User: The target is ferritin from a Bacteroidota bacterium.

Target sequence: MSKKLEEALNEQIREEFYSASYYLSISAWASSQDYNGTASFFMIQVQEEVGHAMKMFNFLFDVESRAIVPALDQPPADFDGLEDAFQKTLKHEKYITGRIHKLVALAREENDYAMENFLQWFVTEQVEEEANMNKVLAQIKMIGGDARAVFMLDRELGQRQAFGGE

Starting nanobody, numbered sequentially: QVQLVESGGGLVQAGGSLRLSCAASGFTFSERAMAWYRQAPGKEREWVAAISGSGGTTRYADSVKGRFTISRDNAKNTVYLQMNSLKPEDTAVYYCNVNSKSIEDGYKSYWGQGTQVTVSA

Folding the sequences together gives this model.
Amino acid sequence: MSKKLEEALNEQIREEFYSASYYLSISAWASSQDYNGTASFFMIQVQEEVGHAMKMFNFLFDVESRAIVPALDQPPADFDGLEDAFQKTLKHEKYITGRIHKLVALAREENDYAMENFLQWFVTEQVEEEANMNKVLAQIKMIGGDARAVFMLDRELGQRQAFGGE
Amino acid sequence: QVQLVESGGGLVQAGGSLRLSCAASGFTFSERAMAWYRQAPGKEREWVAAISGSGGTTRYADSVKGRFTISRDNAKNTVYLQMNSLKPEDTAVYYCNVNSKSIEDGYKSYWGQGTQVTVSA
Repeated sequence: MSKKLEEALNEQIREEFYSASYYLSISAWASSQDYNGTASFFMIQVQEEVGHAMKMFNFLFDVESRAIVPALDQPPADFDGLEDAFQKTLKHEKYITGRIHKLVALAREENDYAMENFLQWFVTEQVEEEANMNKVLAQIKMIGGDARAVFMLDRELGQRQAFGGE
Repeated sequence: QVQLVESGGGLVQAGGSLRLSCAASGFTFSERAMAWYRQAPGKEREWVAAISGSGGTTRYADSVKGRFTISRDNAKNTVYLQMNSLKPEDTAVYYCNVNSKSIEDGYKSYWGQGTQVTVSA
């Protein structure tokens, strides 16, 4: 693995941990608003983002390289309701998708086939990440702020389960 | 046990069409994004397309956009790849893929045995 790719993957590890921190901030905010289902939804997302970071972390050692544990920026702490929280989540997921695609392009440019192949897991994963947030955001927009519909959506979000063993 | 079985490959002339199928079992199909990959002789396996668990979101490699369509039937646990306007450069073994999200198995990728697609000039 080139020094350039090693640095780029370490930057992506930081971005994945930042995503976990961002979604933890949304979860904390949701709890403060009594959106307990939404808080639970985002706690599962935190676990998934940590998993993404750890998958990249372990790959660096698998190719006899090194991960560097990052410092993380402060994520936003306050949101203008459920629609705002999910709009910002979708925007962030699209940002991560763009970064993953750039990493794939860099690995191709350097003919690093192990890295290019490794990254495809994340290319597929980002399709699901964006789809999940688009689905929830579409539901939020349909209910138009109706308090009973918001309560029911929050309960539905609380039905999300962490992925079991496969 | 996760199992993926591809079918529908074959020999076709340039400009022709094929539809690939992948029968999946051993996991909750409707909750998982699925992907198609291909591997030409002497080349690395390359990502072709992916579809979200619900089927609502799809993405394609630039080399196949506008020609290939990924779809799924969650009642049949099957993912499809409709391949139109085929070119000789599409010649490859095509693989169906699902990825684990479990840390316990190391986020393993699962693959079918593949189905051969050959596009003659």

Reply: All structures and mutation effects here are computed, not measured.

User: The first round pairs Arg59→Asn with Gly106→Leu. Is predicted binding stronger or weaker?

Reply: Weaker. In CDR2, Arg59 lies against target His101 and Val127, which the shorter Asn hardly reaches. In CDR3, Leu106 only grazes target Lys55, as glycine does. Lost packing may be the cost, but the mutations' effects can't be separated.

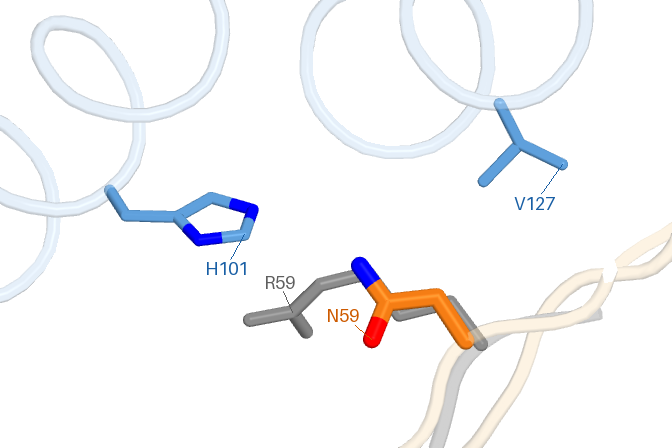
Arg59→Asn beside His101 and Val127, with the old side chain gray, the new one orange and target residues blue. Throughout, dashed lines are the polar contacts of just the one model drawn; only those that persist from model to model count as bonds in the text.

User: How would you describe the impact of Ala33→Lys?

Reply: Strongly negative, most likely. Ala33 in CDR1 sits at the edge of contact with target Thr124 and Glu128, and with lysine no reliable complex is predicted. There may be too little room for a long side chain, despite the attractive charge nearby.

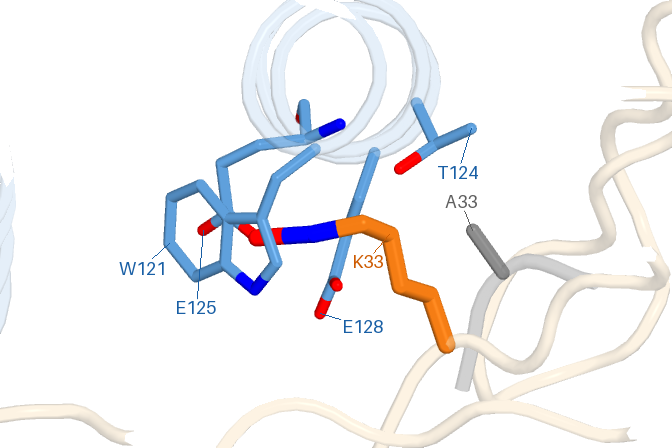
Ala33→Lys with target Trp121, Thr124, Glu125 and Glu128.

User: Would Lys101→Arg be worth keeping?

Reply: No, predicted binding declines. Lys101 in CDR3 forms salt bridges with target Glu48 and Glu125 and rests against Phe163. Arginine keeps those bridges and adds target Glu129, but leaves Phe163 and approaches the positive Arg160. Repulsion and lost packing may outweigh the gain.

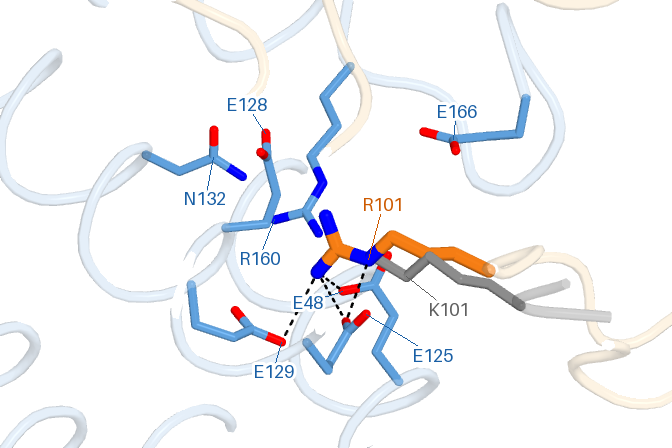
Lys101→Arg among target Glu48, Glu125, Glu129 and Arg160.

User: Characterise the effect of Glu31→Tyr.

Reply: Unfavourable: modelled binding suffers. Glu31 in CDR1 only brushes target Glu128 and Phe163, and tyrosine is similarly distant from Glu128 and Gly165. Such faint contacts don't explain the decline.

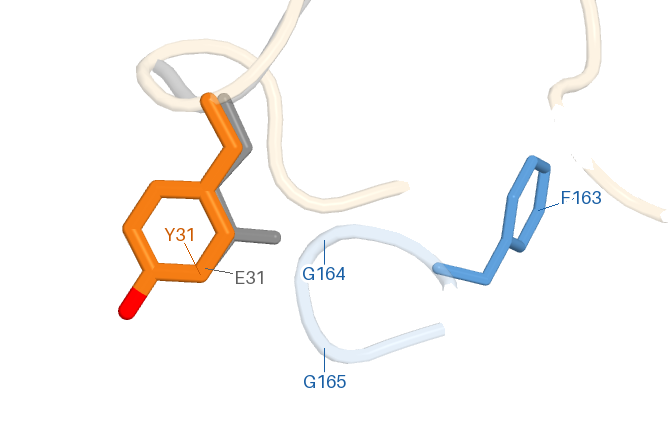
Glu31→Tyr near target Phe163, Gly164 and Gly165.

User: So if I introduce Arg32→Met and Ser52→Gly, does binding go down?

Reply: No, it's predicted to hold about steady, so the starting design remains the incumbent. In CDR1, Met32 settles against target Phe163, which arginine only skims. Position 52 in CDR2 makes little contact either way. Binder Ala33 gains a backbone hydrogen bond to target Glu128 while Ser100 loses its bond to target Trp121, perhaps an even trade.

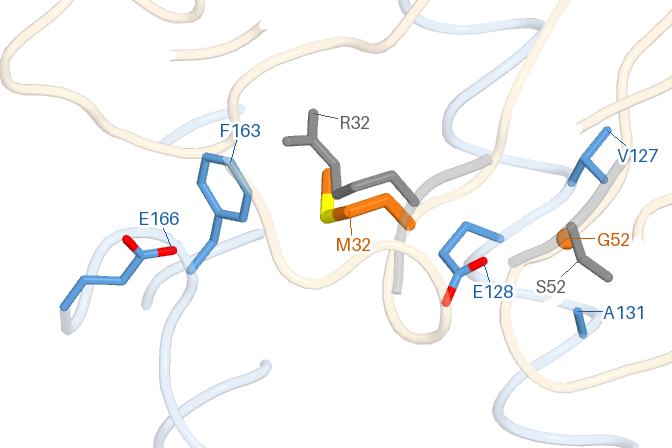
Arg32→Met and Ser52→Gly with target Val127, Glu128, Ala131 and Phe163.

User: Assume Ser109→Asn is introduced. Is binding predicted to drop?

Reply: No, it's predicted to rise sharply, and this becomes the incumbent. Either residue at this CDR3 position scarcely meets target Trp121, so the benefit seems indirect. Binder Arg32 gains a salt bridge to target Glu128, and Ala33 packs and hydrogen-bonds there too, although a few contacts elsewhere lapse.

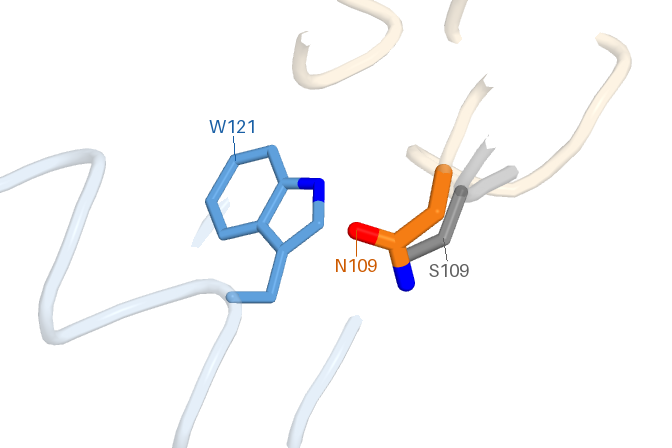
Ser109→Asn beside target Trp121.

User: With Thr28→Tyr and Arg59→Tyr together, is predicted binding stronger or weaker?

Reply: Much weaker. In CDR1, Tyr28 reaches target Gly165, where threonine has no stable contact. Tyr59 keeps target Val127 but gives up arginine's hydrogen bond and packing with His101. That loss is a plausible cause, though either mutation could contribute.

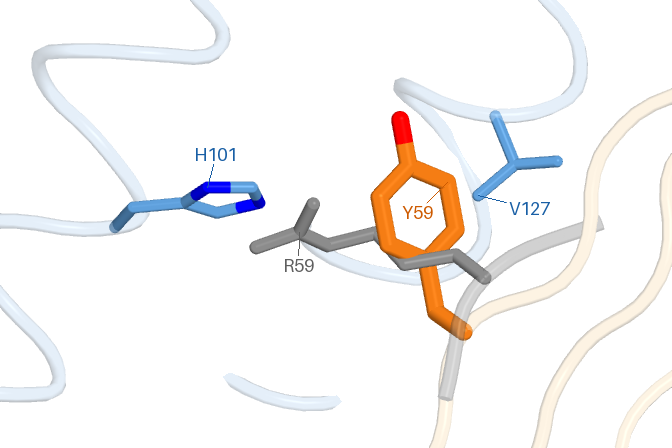
Arg59→Tyr with target His101 and Val127.

User: What impact does Lys108→Tyr have?

Reply: A large negative one, most likely. This CDR3 residue hydrogen-bonds to target Trp121 through its backbone, and tyrosine preserves that. The contacts don't account for the drop, though losing a positive charge near an acidic surface might matter.

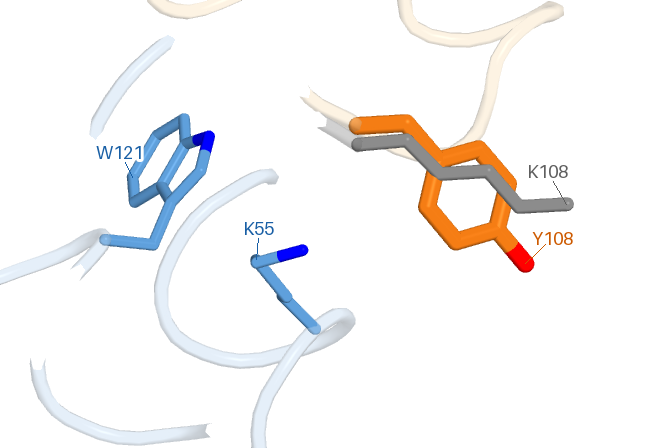
Lys108→Tyr near target Lys55 and Trp121.

User: Would Lys101→Ser be worth adopting?

Reply: No, predicted binding falls steeply. In the incumbent, Lys101 bridges target Glu48, Glu125 and Glu128, and with serine the model finds no dependable pose. A short, neutral side chain presumably can't hold this acidic cluster.

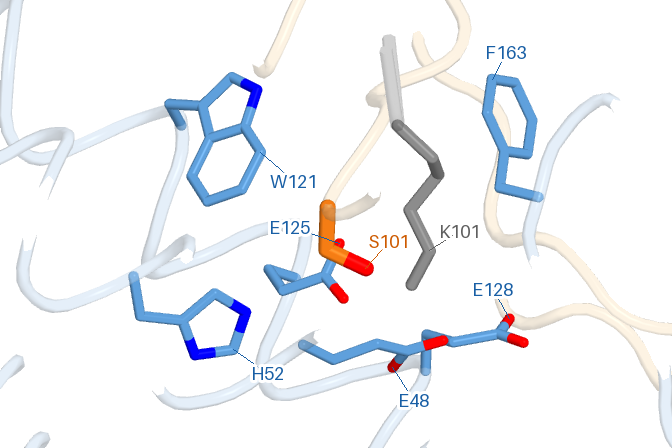
Lys101→Ser with target Glu48, Glu125, Glu128 and Phe163.

User: Characterise the effect of Thr28→Leu.

Reply: Unfavourable in the prediction. Neither residue makes lasting contact with the target. Binder Arg59 stops packing against target His101, but how a CDR1 mutation would cause that is unclear.

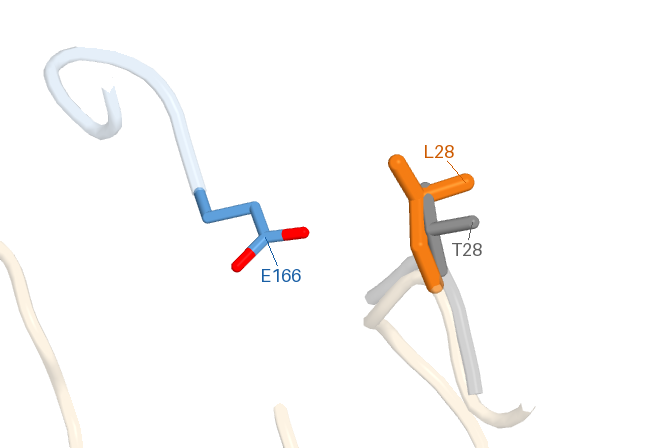
Thr28→Leu with target Glu166.

User: If I introduce Asn99→Ser, does binding go down?

Reply: Yes, predicted binding drops heavily. Asn99 in CDR3 lies against target Trp121 and hydrogen-bonds to it, including its backbone, and to Glu125. The serine variant can't be placed with confidence, probably because a lone hydroxyl lacks the amide's reach and its ability to link several partners.

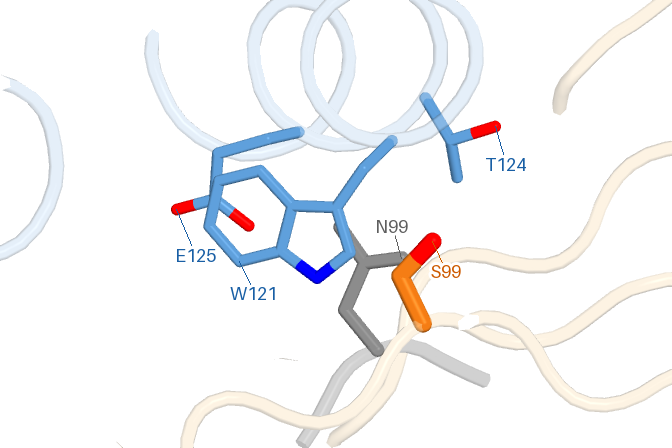
Asn99→Ser with target Trp121, Thr124 and Glu125.

User: Assume Ala50→Lys and Thr57→Ser go in together. Is binding predicted to drop?

Reply: Yes, by a lot. These CDR2 residues rest on target Thr124 and Val127 respectively, and the variant has no trustworthy pose. Lysine crowding the target helix is a reasonable guess, but it isn't tested alone.

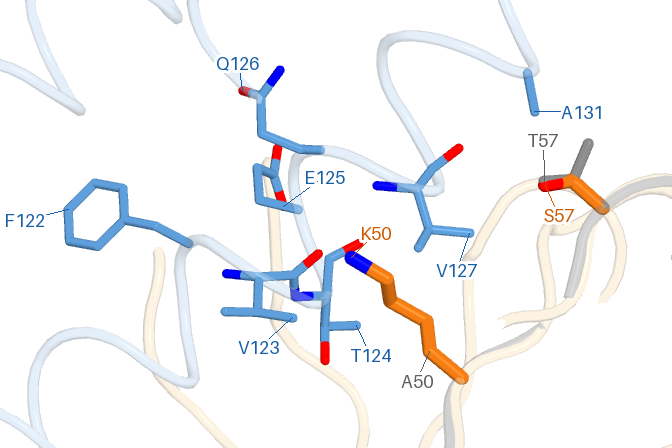
Ala50→Lys and Thr57→Ser, overlaid on the earlier design's pose, with target Thr124 and Val127.

User: For Lys101→Glu, is predicted binding stronger or weaker?

Reply: Far weaker, with no credible complex. The mutation puts a negative charge where lysine pairs with target Glu48, Glu125 and Glu128. Together with the arginine and serine results, this suggests the site needs both positive charge and lysine's slender shape.

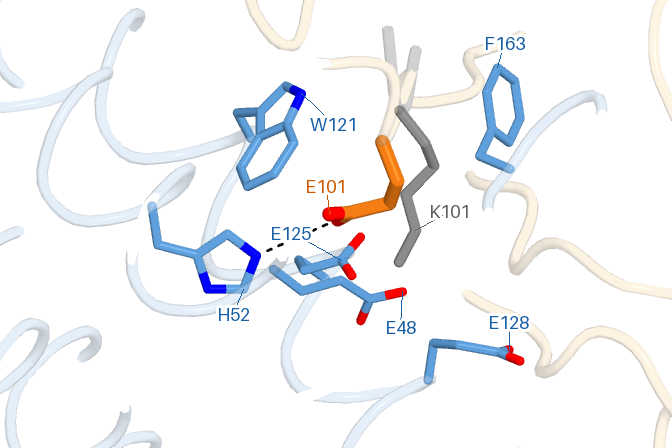
Lys101→Glu among target Glu48, Glu125 and Glu128.

User: How would you describe the impact of Tyr107→Leu?

Reply: Positive, most likely, making it the new incumbent. In CDR3, leucine keeps tyrosine's packing with target Gly51 and Trp121 and its backbone hydrogen bonds to Lys55 and Trp121, while adding packing against His52 and Lys55. Binder Ile103 also meets target Gln47 and Gly51. The smaller, branched hydrophobe seems to let the loop sit closer.

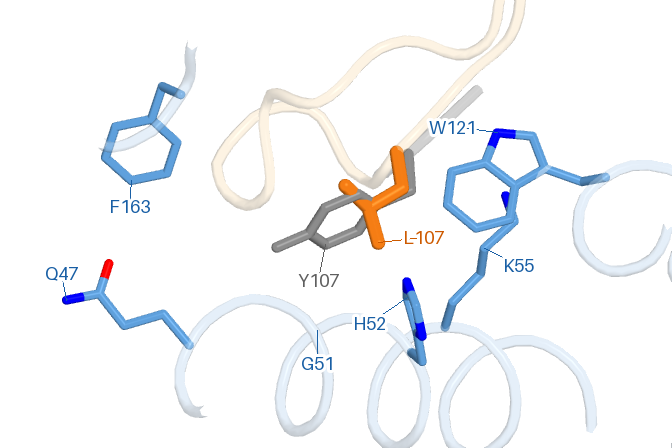
Tyr107→Leu with target Gly51, His52, Lys55 and Trp121.

User: Would Thr57→Asn be worth keeping?

Reply: Not especially; predicted binding barely changes, so the incumbent stays. Asparagine retains the contact with target Val127 and adds a hydrogen bond to its backbone. However, binder Arg32 and Lys101 lose their salt bridges to target Glu128, which may cancel the gain.

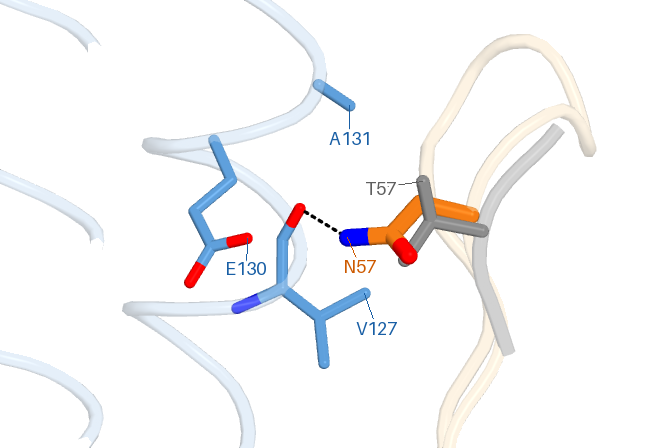
Thr57→Asn beside target Val127, Glu130 and Ala131.

User: Characterise the effect of Gly106→Tyr with Leu107→Thr.

Reply: Very unfavourable for modelled binding. Tyr106 picks up target Gly51, but Thr107 loses leucine's packing with Gly51, His52, Lys55 and Trp121. Backbone hydrogen bonds from binder positions 107 and 108 to Trp121 also disappear, though Asn109 gains a bond there. Threonine may be too small and polar, but Tyr106 could share responsibility.

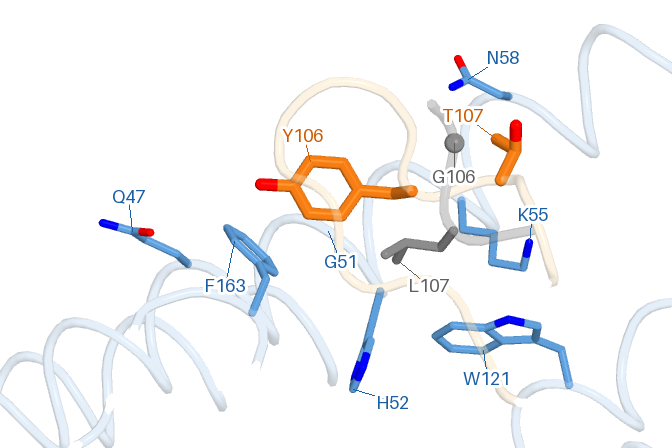
Gly106→Tyr and Leu107→Thr with target Gly51, His52, Lys55 and Trp121.

User: If I introduce Ser52→Gly and Thr57→Glu, does binding go down?

Reply: No, it's predicted to go up, and both enter the incumbent. Position 57 trades target Val127 for packing against Ala131 and a hydrogen bond to Asn134, while position 52 stays marginal. Glutamate's longer reach along the helix may explain the gain, though glycine's share isn't isolated.

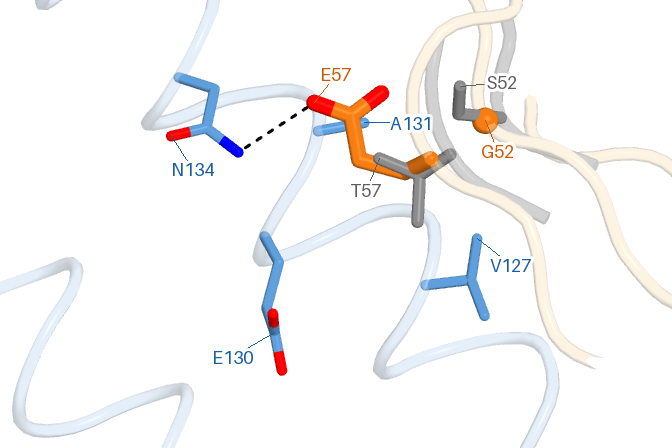
Ser52→Gly and Thr57→Glu with target Val127, Ala131 and Asn134.

User: Which design is best overall, and what does this target want?

Reply: The best carries Ser52→Gly, Thr57→Glu, Tyr107→Leu and Ser109→Asn. It has a confidently modelled interface and is predicted to bind far better than the start.

Final sequence: QVQLVESGGGLVQAGGSLRLSCAASGFTFSERAMAWYRQAPGKEREWVAAIGGSGGETRYADSVKGRFTISRDNAKNTVYLQMNSLKPEDTAVYYCNVNSKSIEDGLKNYWGQGTQVTVSA

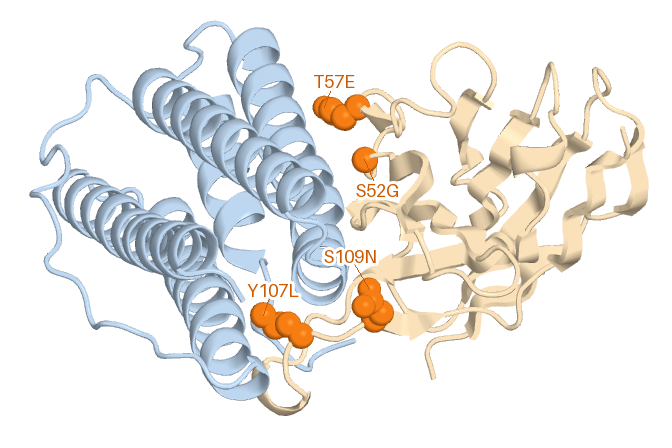
The whole final complex, target pale blue and binder pale orange, with side chains that differ from the start as orange spheres.

The predictions favour a CDR3 with lysine at 101 for target Glu48, Glu125 and Glu128, asparagine at 99 for Trp121 and Glu125, and leucine at 107 for the patch around Gly51, His52, Lys55 and Trp121. The backbone of binder residues 106 to 108 hydrogen-bonds to target Lys55 and Trp121. Lys108 and Asn109 are also preferred, for less evident reasons.

Along the target helix from Gln120 to Asn134, the modelled interface uses small alanines at binder positions 33 and 50, Arg32 against Glu128, Arg59 across His101 and Val127, and Glu57, alongside Gly52, reaching Asn134. Framework Tyr37 and Trp47 pack there too, but are never varied.

The predictions argue against replacing Lys101, even with arginine, shortening Asn99, or putting lysine at 33. Paired mutations also cast doubt on lysine at 50, threonine at 107 and losing Arg59. Larger hydrophobic residues at peripheral positions 28 and 31 lower predicted binding too, so little contact doesn't make a position free to change.